Mutations in a minibinder designed against a Psychrobacter dioxygenase subunit

The target was the beta subunit of an aromatic-ring-hydroxylating dioxygenase from Psychrobacter, and the binder was a 64-residue design with two helices.

Target sequence: MSNDIYVSVSAFIDYENDLLDAKQYDQWLPLWQADGVYVVPIDTSDDDYVSRLNYAYDDADMRRMRVARLMSGESVSVESNGGTIRLTSRLRVNETENNIIEARCALLINESRLGVLKQYVANIDYKLVPNGDSFVIKQKVVKLINAEDYLRTISYIL

Starting binder sequence: VEILDINTKEDYKEFVEEFREEFKEEFKELEKNGDEDELEEFFELYDSMFHLINIIYILLIKER

Backbone model:
Amino acid sequence: MSNDIYVSVSAFIDYENDLLDAKQYDQWLPLWQADGVYVVPIDTSDDDYVSRLNYAYDDADMRRMRVARLMSGESVSVESNGGTIRLTSRLRVNETENNIIEARCALLINESRLGVLKQYVANIDYKLVPNGDSFVIKQKVVKLINAEDYLRTISYIL
Amino acid sequence: VEILDINTKEDYKEFVEEFREEFKEEFKELEKNGDEDELEEFFELYDSMFHLINIIYILLIKER
């Protein structure tokens, strides 16, 4: 079980990364549980993400808004942007009570945009719920290692 | 909560929640009835307001 769950979670995270690197946001949205939340915190002083400063705190409607924003901005051709590569590593998986699977990993994103290579480095905390042979995301928290150094919006999906 | 009334973390929390709900509701309307130009203007406004909210937190709440 635990080894099987590790492999399944790893495959799910790799699939999410494939979708995001391929800009297949219409396939990314259904990965979410209806009441799931995407969080990119700025203030990491506690775990009450609702009450604090975030770059993103997205319920289902806000995730749709973010996708619409990104797809609108894709009028800039993919050739001019170069694309992204997402790497995740050091996956740890913990099954909890209440049918929630907690996963954590490191994330490195390399983005090429207008000839400039930019890097995002974070630790990710997931809460996943089994759904058939796969999972849905109940919570994804992307904790950028330099979160307090940014003062502008992050419209990109990490 | 109005921007000029933000003095505490609790005020900030209330304002941010109202901001997200207001823009989410407007986005839903534009999704059904808006054109591409209206959506672009909406996203620019959202970015500007969200940037302002983050500055308010830094200057008035975190820095105090």
């Amino acid at each position: 079980m635990s080894n099987d769950i590790y492999v399944s979670v790893s495959a799910f995270i790799d699939y999410e990364n494939d979708l995001l690197d391929a800009k297949q946001y219409d396939q990314w949205l259904p990965l979410w549980q209806a009441d799931g939340v995407y969080v990119v915190p700025i203030d990491t002083s506690d775990d009450d993400y609702v009450s604090r400063l975030n770059y993103a705190y997205d319920d289902a409607d806000m995730r749709r808004m973010r996708v619409a924003r990104l797809m609108s901005g894709e009028s800039v051709s993919v050739e001019s942007n170069g694309g992204t590569i997402r790497l995740t590593s050091r996956l740890r998986v913990n099954e909890t009570e209440n049918n929630i699977i907690e996963a954590r990993c490191a994330l490195l994103i390399n983005e090429s945009r207008l000839g400039v290579l930019k890097q995002y480095v974070a630790n990710i905390d997931y809460k996943l719920v089994p759904n058939g042979d796969s999972f849905v995301i109940k919570q994804k928290v992307v904790k950028l290692i330099n979160a307090e150094d940014y003062l502008r919006t992050i419209s990109y999906i990490l | 909560v109005e921007i000029l009334d933000i003095n505490t973390k609790e005020d900030y929390k209330e304002f941010v929640e109202e901001f997200r709900e207001e823009f989410k509701e407007e986005f839903k309307e534009l999704e059904k009835n808006g054109d591409e130009d209206e959506l672009e203007e909406f996203f620019e406004l959202y970015d500007s307001m969200f940037h302002l909210i983050n500055i308010i937190y830094i200057l008035l709440i975190k820095e105090r």

The site on the target included a helical face bearing D61, M62, R64, M65, A68 and R69, the strand residues Y55 and Y57, and the helical pair V50 and S51. Loops contributed I42, D43, R52 to N54, D59 and L151 to T153. All structures and binding effects described here were computed, and none was tested by experiment.

Each trial mutated the reference, meaning the best design up to that point, and was compared with it. The starting binder was the first reference.

1. The predicted effect of D47->L, in the binder's second helix, was negative. The aspartate had formed a salt bridge with target R69, and with leucine the binder could no longer be placed on the target with confidence. Leucine is similar in size but cannot pair with arginine, so the loss of the charge was a likely cause. D47 was retained.

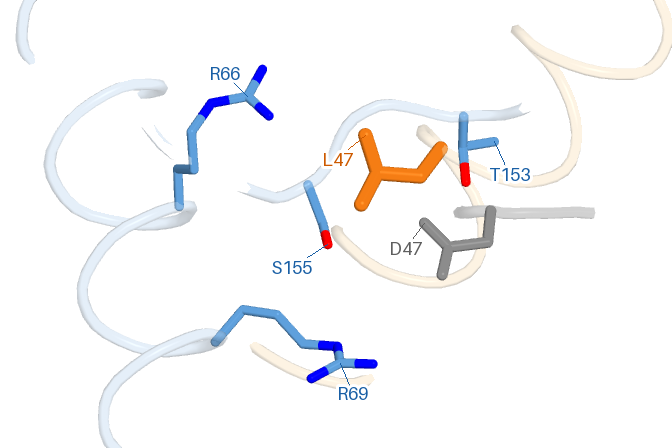
Binder D47->L near target R66, R69, T153 and S155, with the old side chain in gray, the new one in orange and target residues in blue. The close-ups each come from a single predicted structure, whose polar contacts are dashed; the discussion ignores those that don't recur across predictions.

2. F43->W, also in the second helix, was predicted to be beneficial. Phenylalanine had rested against target M65, A68 and R69; tryptophan kept M65 and R69 but not A68. Its broader ring may have better covered the flexible methionine and arginine side chains. Elsewhere, binder K13, K24 and Y57 gained contact with target V50, M65 and R52, respectively, while binder Y12, F27 and K28 lost contact with target L53, R64 and D61. This design became the reference.

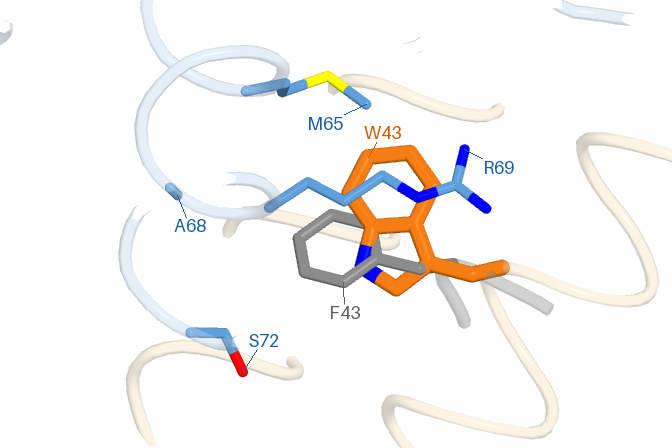
Binder F43->W with target M65, A68, R69 and S72.

3. In the first helix, Y12->D was predicted to be harmful. Tyrosine had lain against target S51, whereas the short aspartate only grazed S51 and R52. The binder shifted, bringing its V16 and F19 onto the target's S51 to L53 segment, while binder K24 and F42 lost target M65 and binder Y46 lost target M62. A possible charge attraction to R52 apparently did not make up for the missing ring, and the mutation was discarded.

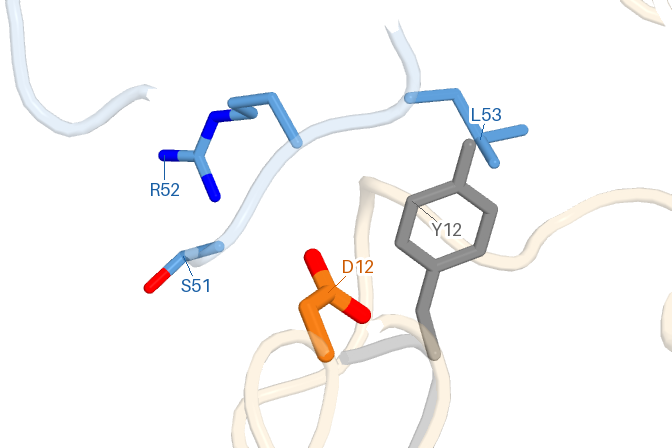
Binder Y12->D with target S51, R52 and L53.

4. Y12->L also had a negative predicted effect. Leucine contacted target L53 in place of S51, and the binder again moved. New interactions included a salt bridge from binder K9 to target D43, but binder K13, F50 and N54 lost target V50, Y55 and L53, respectively. Because both an acidic and a hydrophobic replacement displaced the binder, the size or shape of tyrosine may have helped to seat it. Y12 stayed.

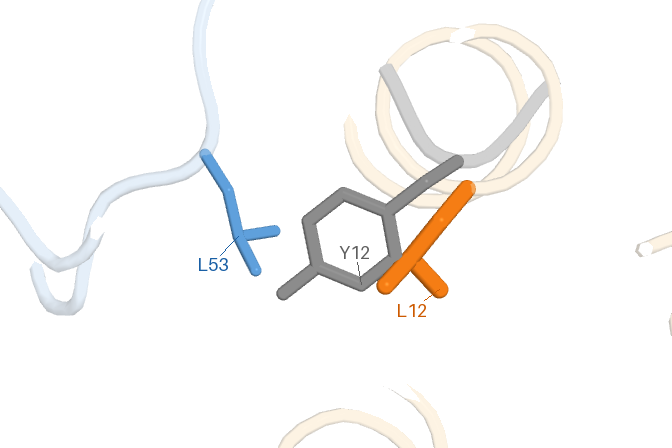
Binder Y12->L with target L53, the old binder superimposed on the new pose.

5. N54->T, in the second helix, was predicted to be helpful. Both residues contacted target L53, and binder F50 now also reached target I42. Threonine is branched near the backbone and carries a methyl group, which plausibly suited a leucine neighbor better than the polar amide of asparagine. The mutation was carried into the new reference.

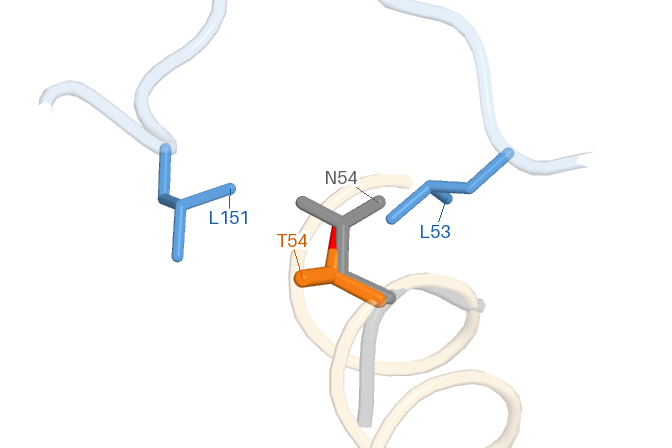
Binder N54->T with target L53 and L151.

6. Replacing the second-helix phenylalanine in F50->M was predicted to be deleterious. The ring had contacted target I42, Y55, R152 and T153, of which methionine kept only T153. Binder D47 also lost its packing against T153. A narrow, flexible chain probably could not span these separate parts of the target as the flat ring had, even though it was hydrophobic. The reference was unchanged.

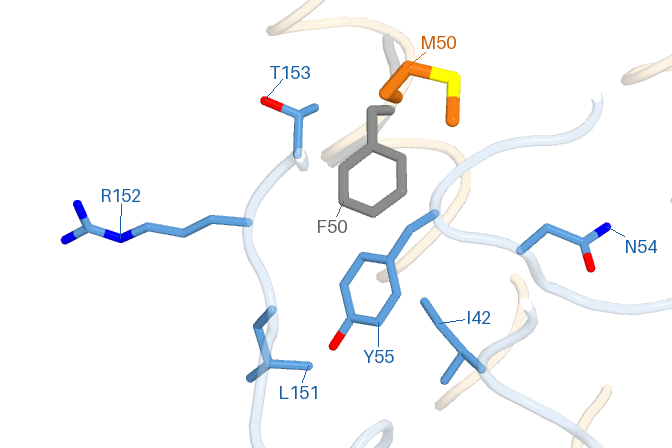
Binder F50->M with target I42, N54, Y55, L151, R152 and T153.

7. Made together, K9->L, Y46->F and I61->V had a positive predicted effect. K9, in the first helix, had placed its positive charge against target R52; leucine removed that charge and made only slight contact with S51 and R52. In the second helix, position 46 kept its contact with target M62 without the hydroxyl, and position 61 had no persistent target contact before or after. A salt bridge between binder K62 and target E148 was lost. Relief of charge repulsion was a plausible explanation, but no mutation was tested alone, so none could be credited. All three entered the reference.

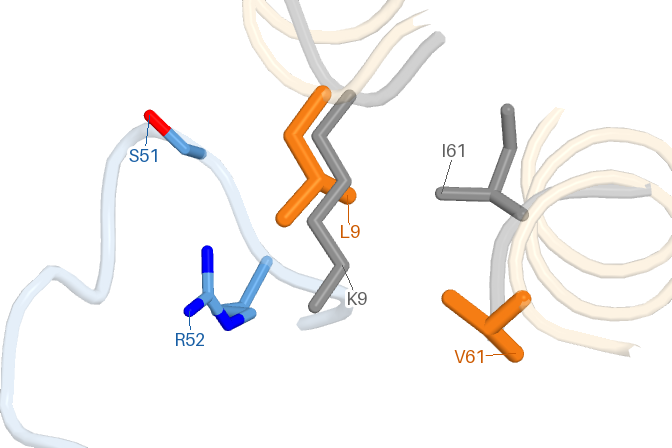
Binder K9->L and I61->V, with target S51 and R52.

8. For I6->M, in the binder's N-terminal loop, the predicted effect was strongly negative. Neither residue made lasting contact with the target, yet the binder shifted. Its K13 lost target V50, F46 lost target M62 and D47 lost its packing on target T153, although the bridge from binder K62 to target E148 returned. Direct contacts at position 6 did not explain the result; the isoleucine may have supported the binder's own fold. I6 was kept.

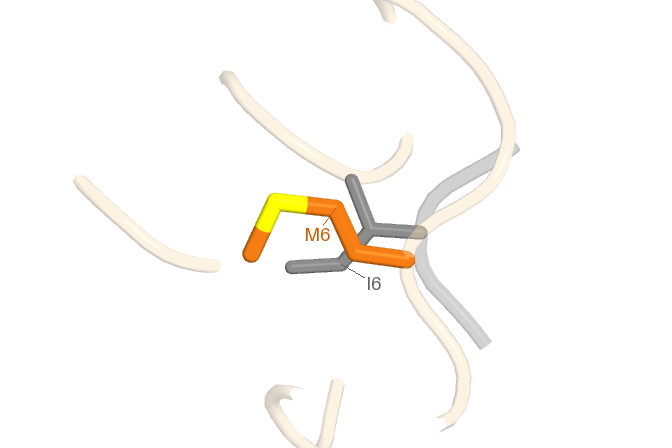
Binder I6->M with the old binder superimposed on the new pose and no target residue near enough to draw.

9. The combination of I3->L, K13->V and F50->M was predicted to be harmful. Loop position 3 stayed clear of the target. In the first helix, valine contacted target R52 where lysine had contacted V50 and S51. Methionine only brushed target T153, giving up the ring's contacts with I42, Y55, L151 and R152. In the shifted pose, binder V16, R20 and F23 found new partners, but binder R20, K24 and F27 lost target Y57, D61 and A68, respectively. The result agreed with trial 6, although the individual effects could not be separated. None of the three was adopted.

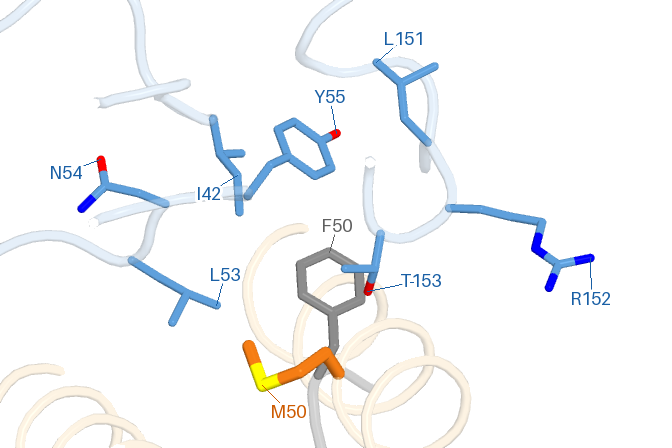
Binder F50->M with target I42, L53, N54, Y55, L151, R152 and T153.

10. F50->M alone, now on the reference from trial 7, was predicted to be strongly deleterious. Phenylalanine had linked target I42, Y55 and L151 to T153, whereas methionine made only marginal contact with target N54 and Y55. With no other mutation involved, this strengthened the inference that the site favored a broad ring at this position. F50 remained.

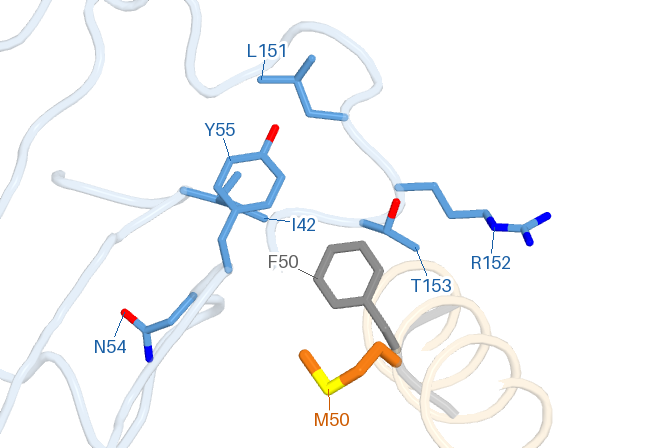
Binder F50->M with target I42, N54, Y55, L151, R152 and T153.

11. H51->A, in the second helix, was predicted to be neutral. Histidine had donated a hydrogen bond to the backbone of target L151 in the starting design, but in the reference it only skimmed that residue. Alanine had no persistent target contact, so there was probably little left to lose. The mutation was not carried forward.

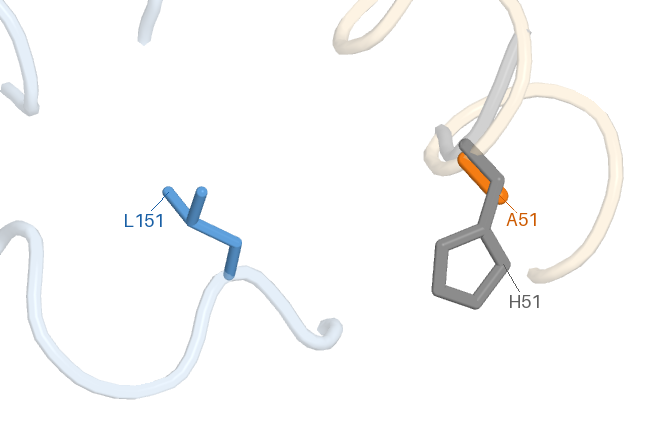
Binder H51->A with target L151.

12. The predicted effect of T54->V was negligible. Valine preserved the contact with target L53, and binder Y12 gained contact with target S51 and R52. Valine has nearly the shape of threonine but no hydroxyl, which suggested that the advantage over asparagine in trial 5 came from a compact, branched side chain rather than from hydrogen bonding. The reference kept T54.

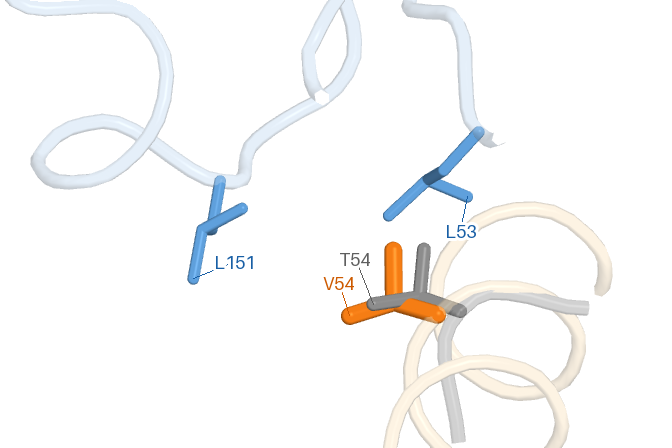
Binder T54->V with target L53 and L151.

13. L4->E, in the N-terminal loop, was predicted to be harmless. Neither side chain engaged the target consistently. Unlike nearby position 6, this position tolerated its substitution, despite the change from hydrophobic to charged. With no gain, L4 was retained.

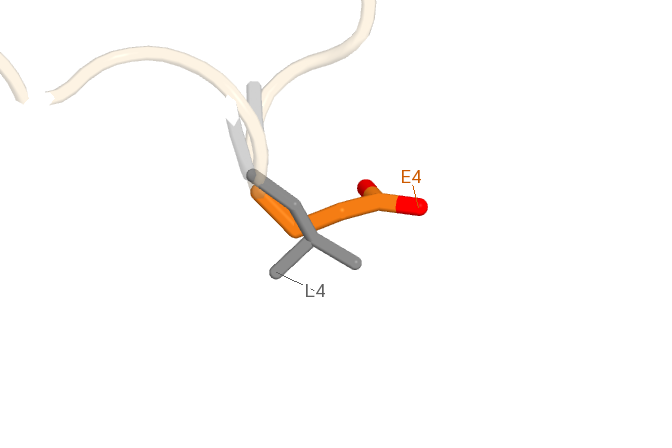
Binder L4->E, with no target residue near enough to draw.

14. D37->E, in the second helix, made essentially no predicted difference. Neither residue had a regular partner on the target, and the mutation lengthened the side chain without altering its charge. The reference stood.

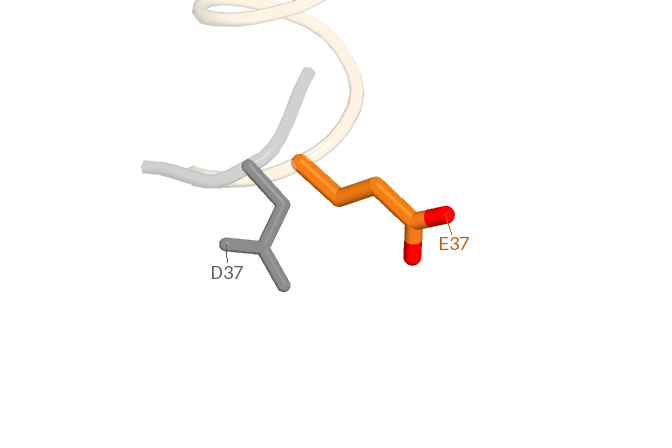
Binder D37->E, with no target residue close enough to be shown.

15. Jointly, D5->E, R20->K and H51->A were predicted to be neutral. Loop position 5 remained off the interface, and alanine again removed the slight contact of H51 with target L151. In the first helix, arginine had lain against target Y57, whereas lysine formed a hydrogen bond to that residue's backbone and contacted target M62. The new interactions may have offset the old one, although the combination did not isolate this exchange. The mutations were not kept.

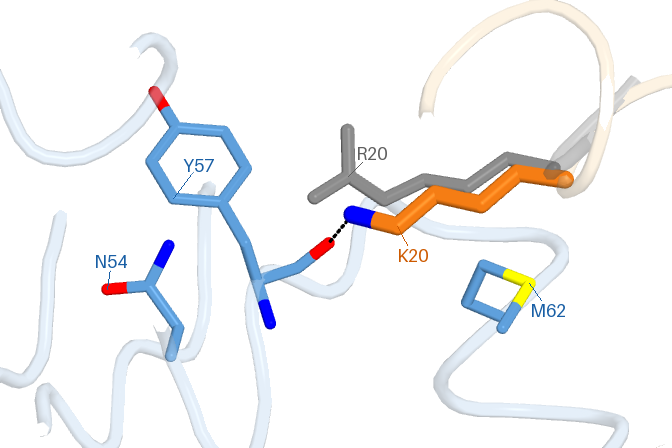
Binder R20->K with target N54, Y57 and M62.

16. D47->R was predicted to be very harmful. In the reference, aspartate formed a salt bridge with target R69 and both contacted and hydrogen-bonded to target T153. With arginine, no reliable bound arrangement emerged. Like leucine in trial 1, it removed the acidic partner of R69, and it probably added repulsion and bulk as well. D47 was preserved.

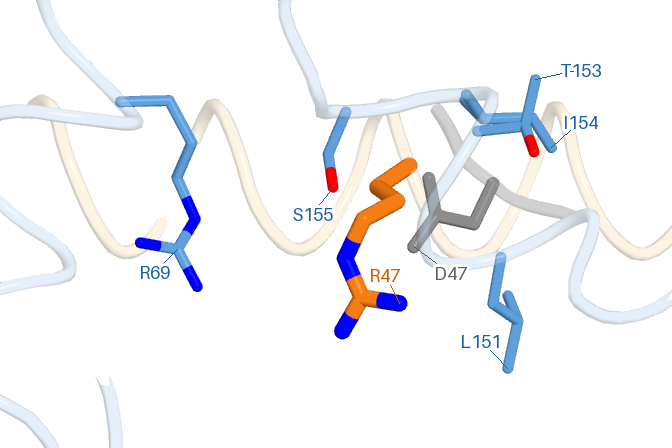
Binder D47->R with target R69, L151, T153, I154 and S155.

The best design overall was the reference established in trial 7, which carried K9->L, F43->W, Y46->F, N54->T and I61->V. It was predicted to be far better than the starting binder, and its interface was modeled with confidence.

Final binder sequence: VEILDINTLEDYKEFVEEFREEFKEEFKELEKNGDEDELEEFWELFDSMFHLITIIYILLVKER

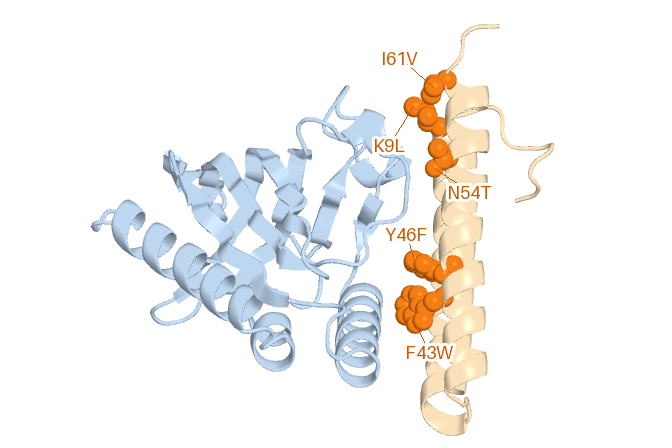
The final complex, with the target in pale blue, the binder in pale orange and side chains that differ from the start as orange spheres.

For this target, the predictions favored two anchors on the binder's second helix: an aspartate at position 47, paired with target R69 and T153, and a phenylalanine at position 50, spanning target I42, Y55 and L151 to T153. They preferred tryptophan to phenylalanine at position 43, over target M65 and R69, and a small branched residue, threonine or valine, at position 54 against target L53. Binder F27, F42 and F46 added aromatic cover over target M62 and M65. Binder K24 and E31 formed salt bridges with target D59 and R64, and binder Y57 hydrogen-bonded to target D43, although none of these three positions was varied.

The predictions argued against leucine or arginine at binder position 47, methionine at position 50, and smaller residues in place of Y12. They also favored keeping I6, despite its lack of target contact. Avoiding a positive charge at binder position 9, beside target R52, was consistent with the results but was not tested in isolation.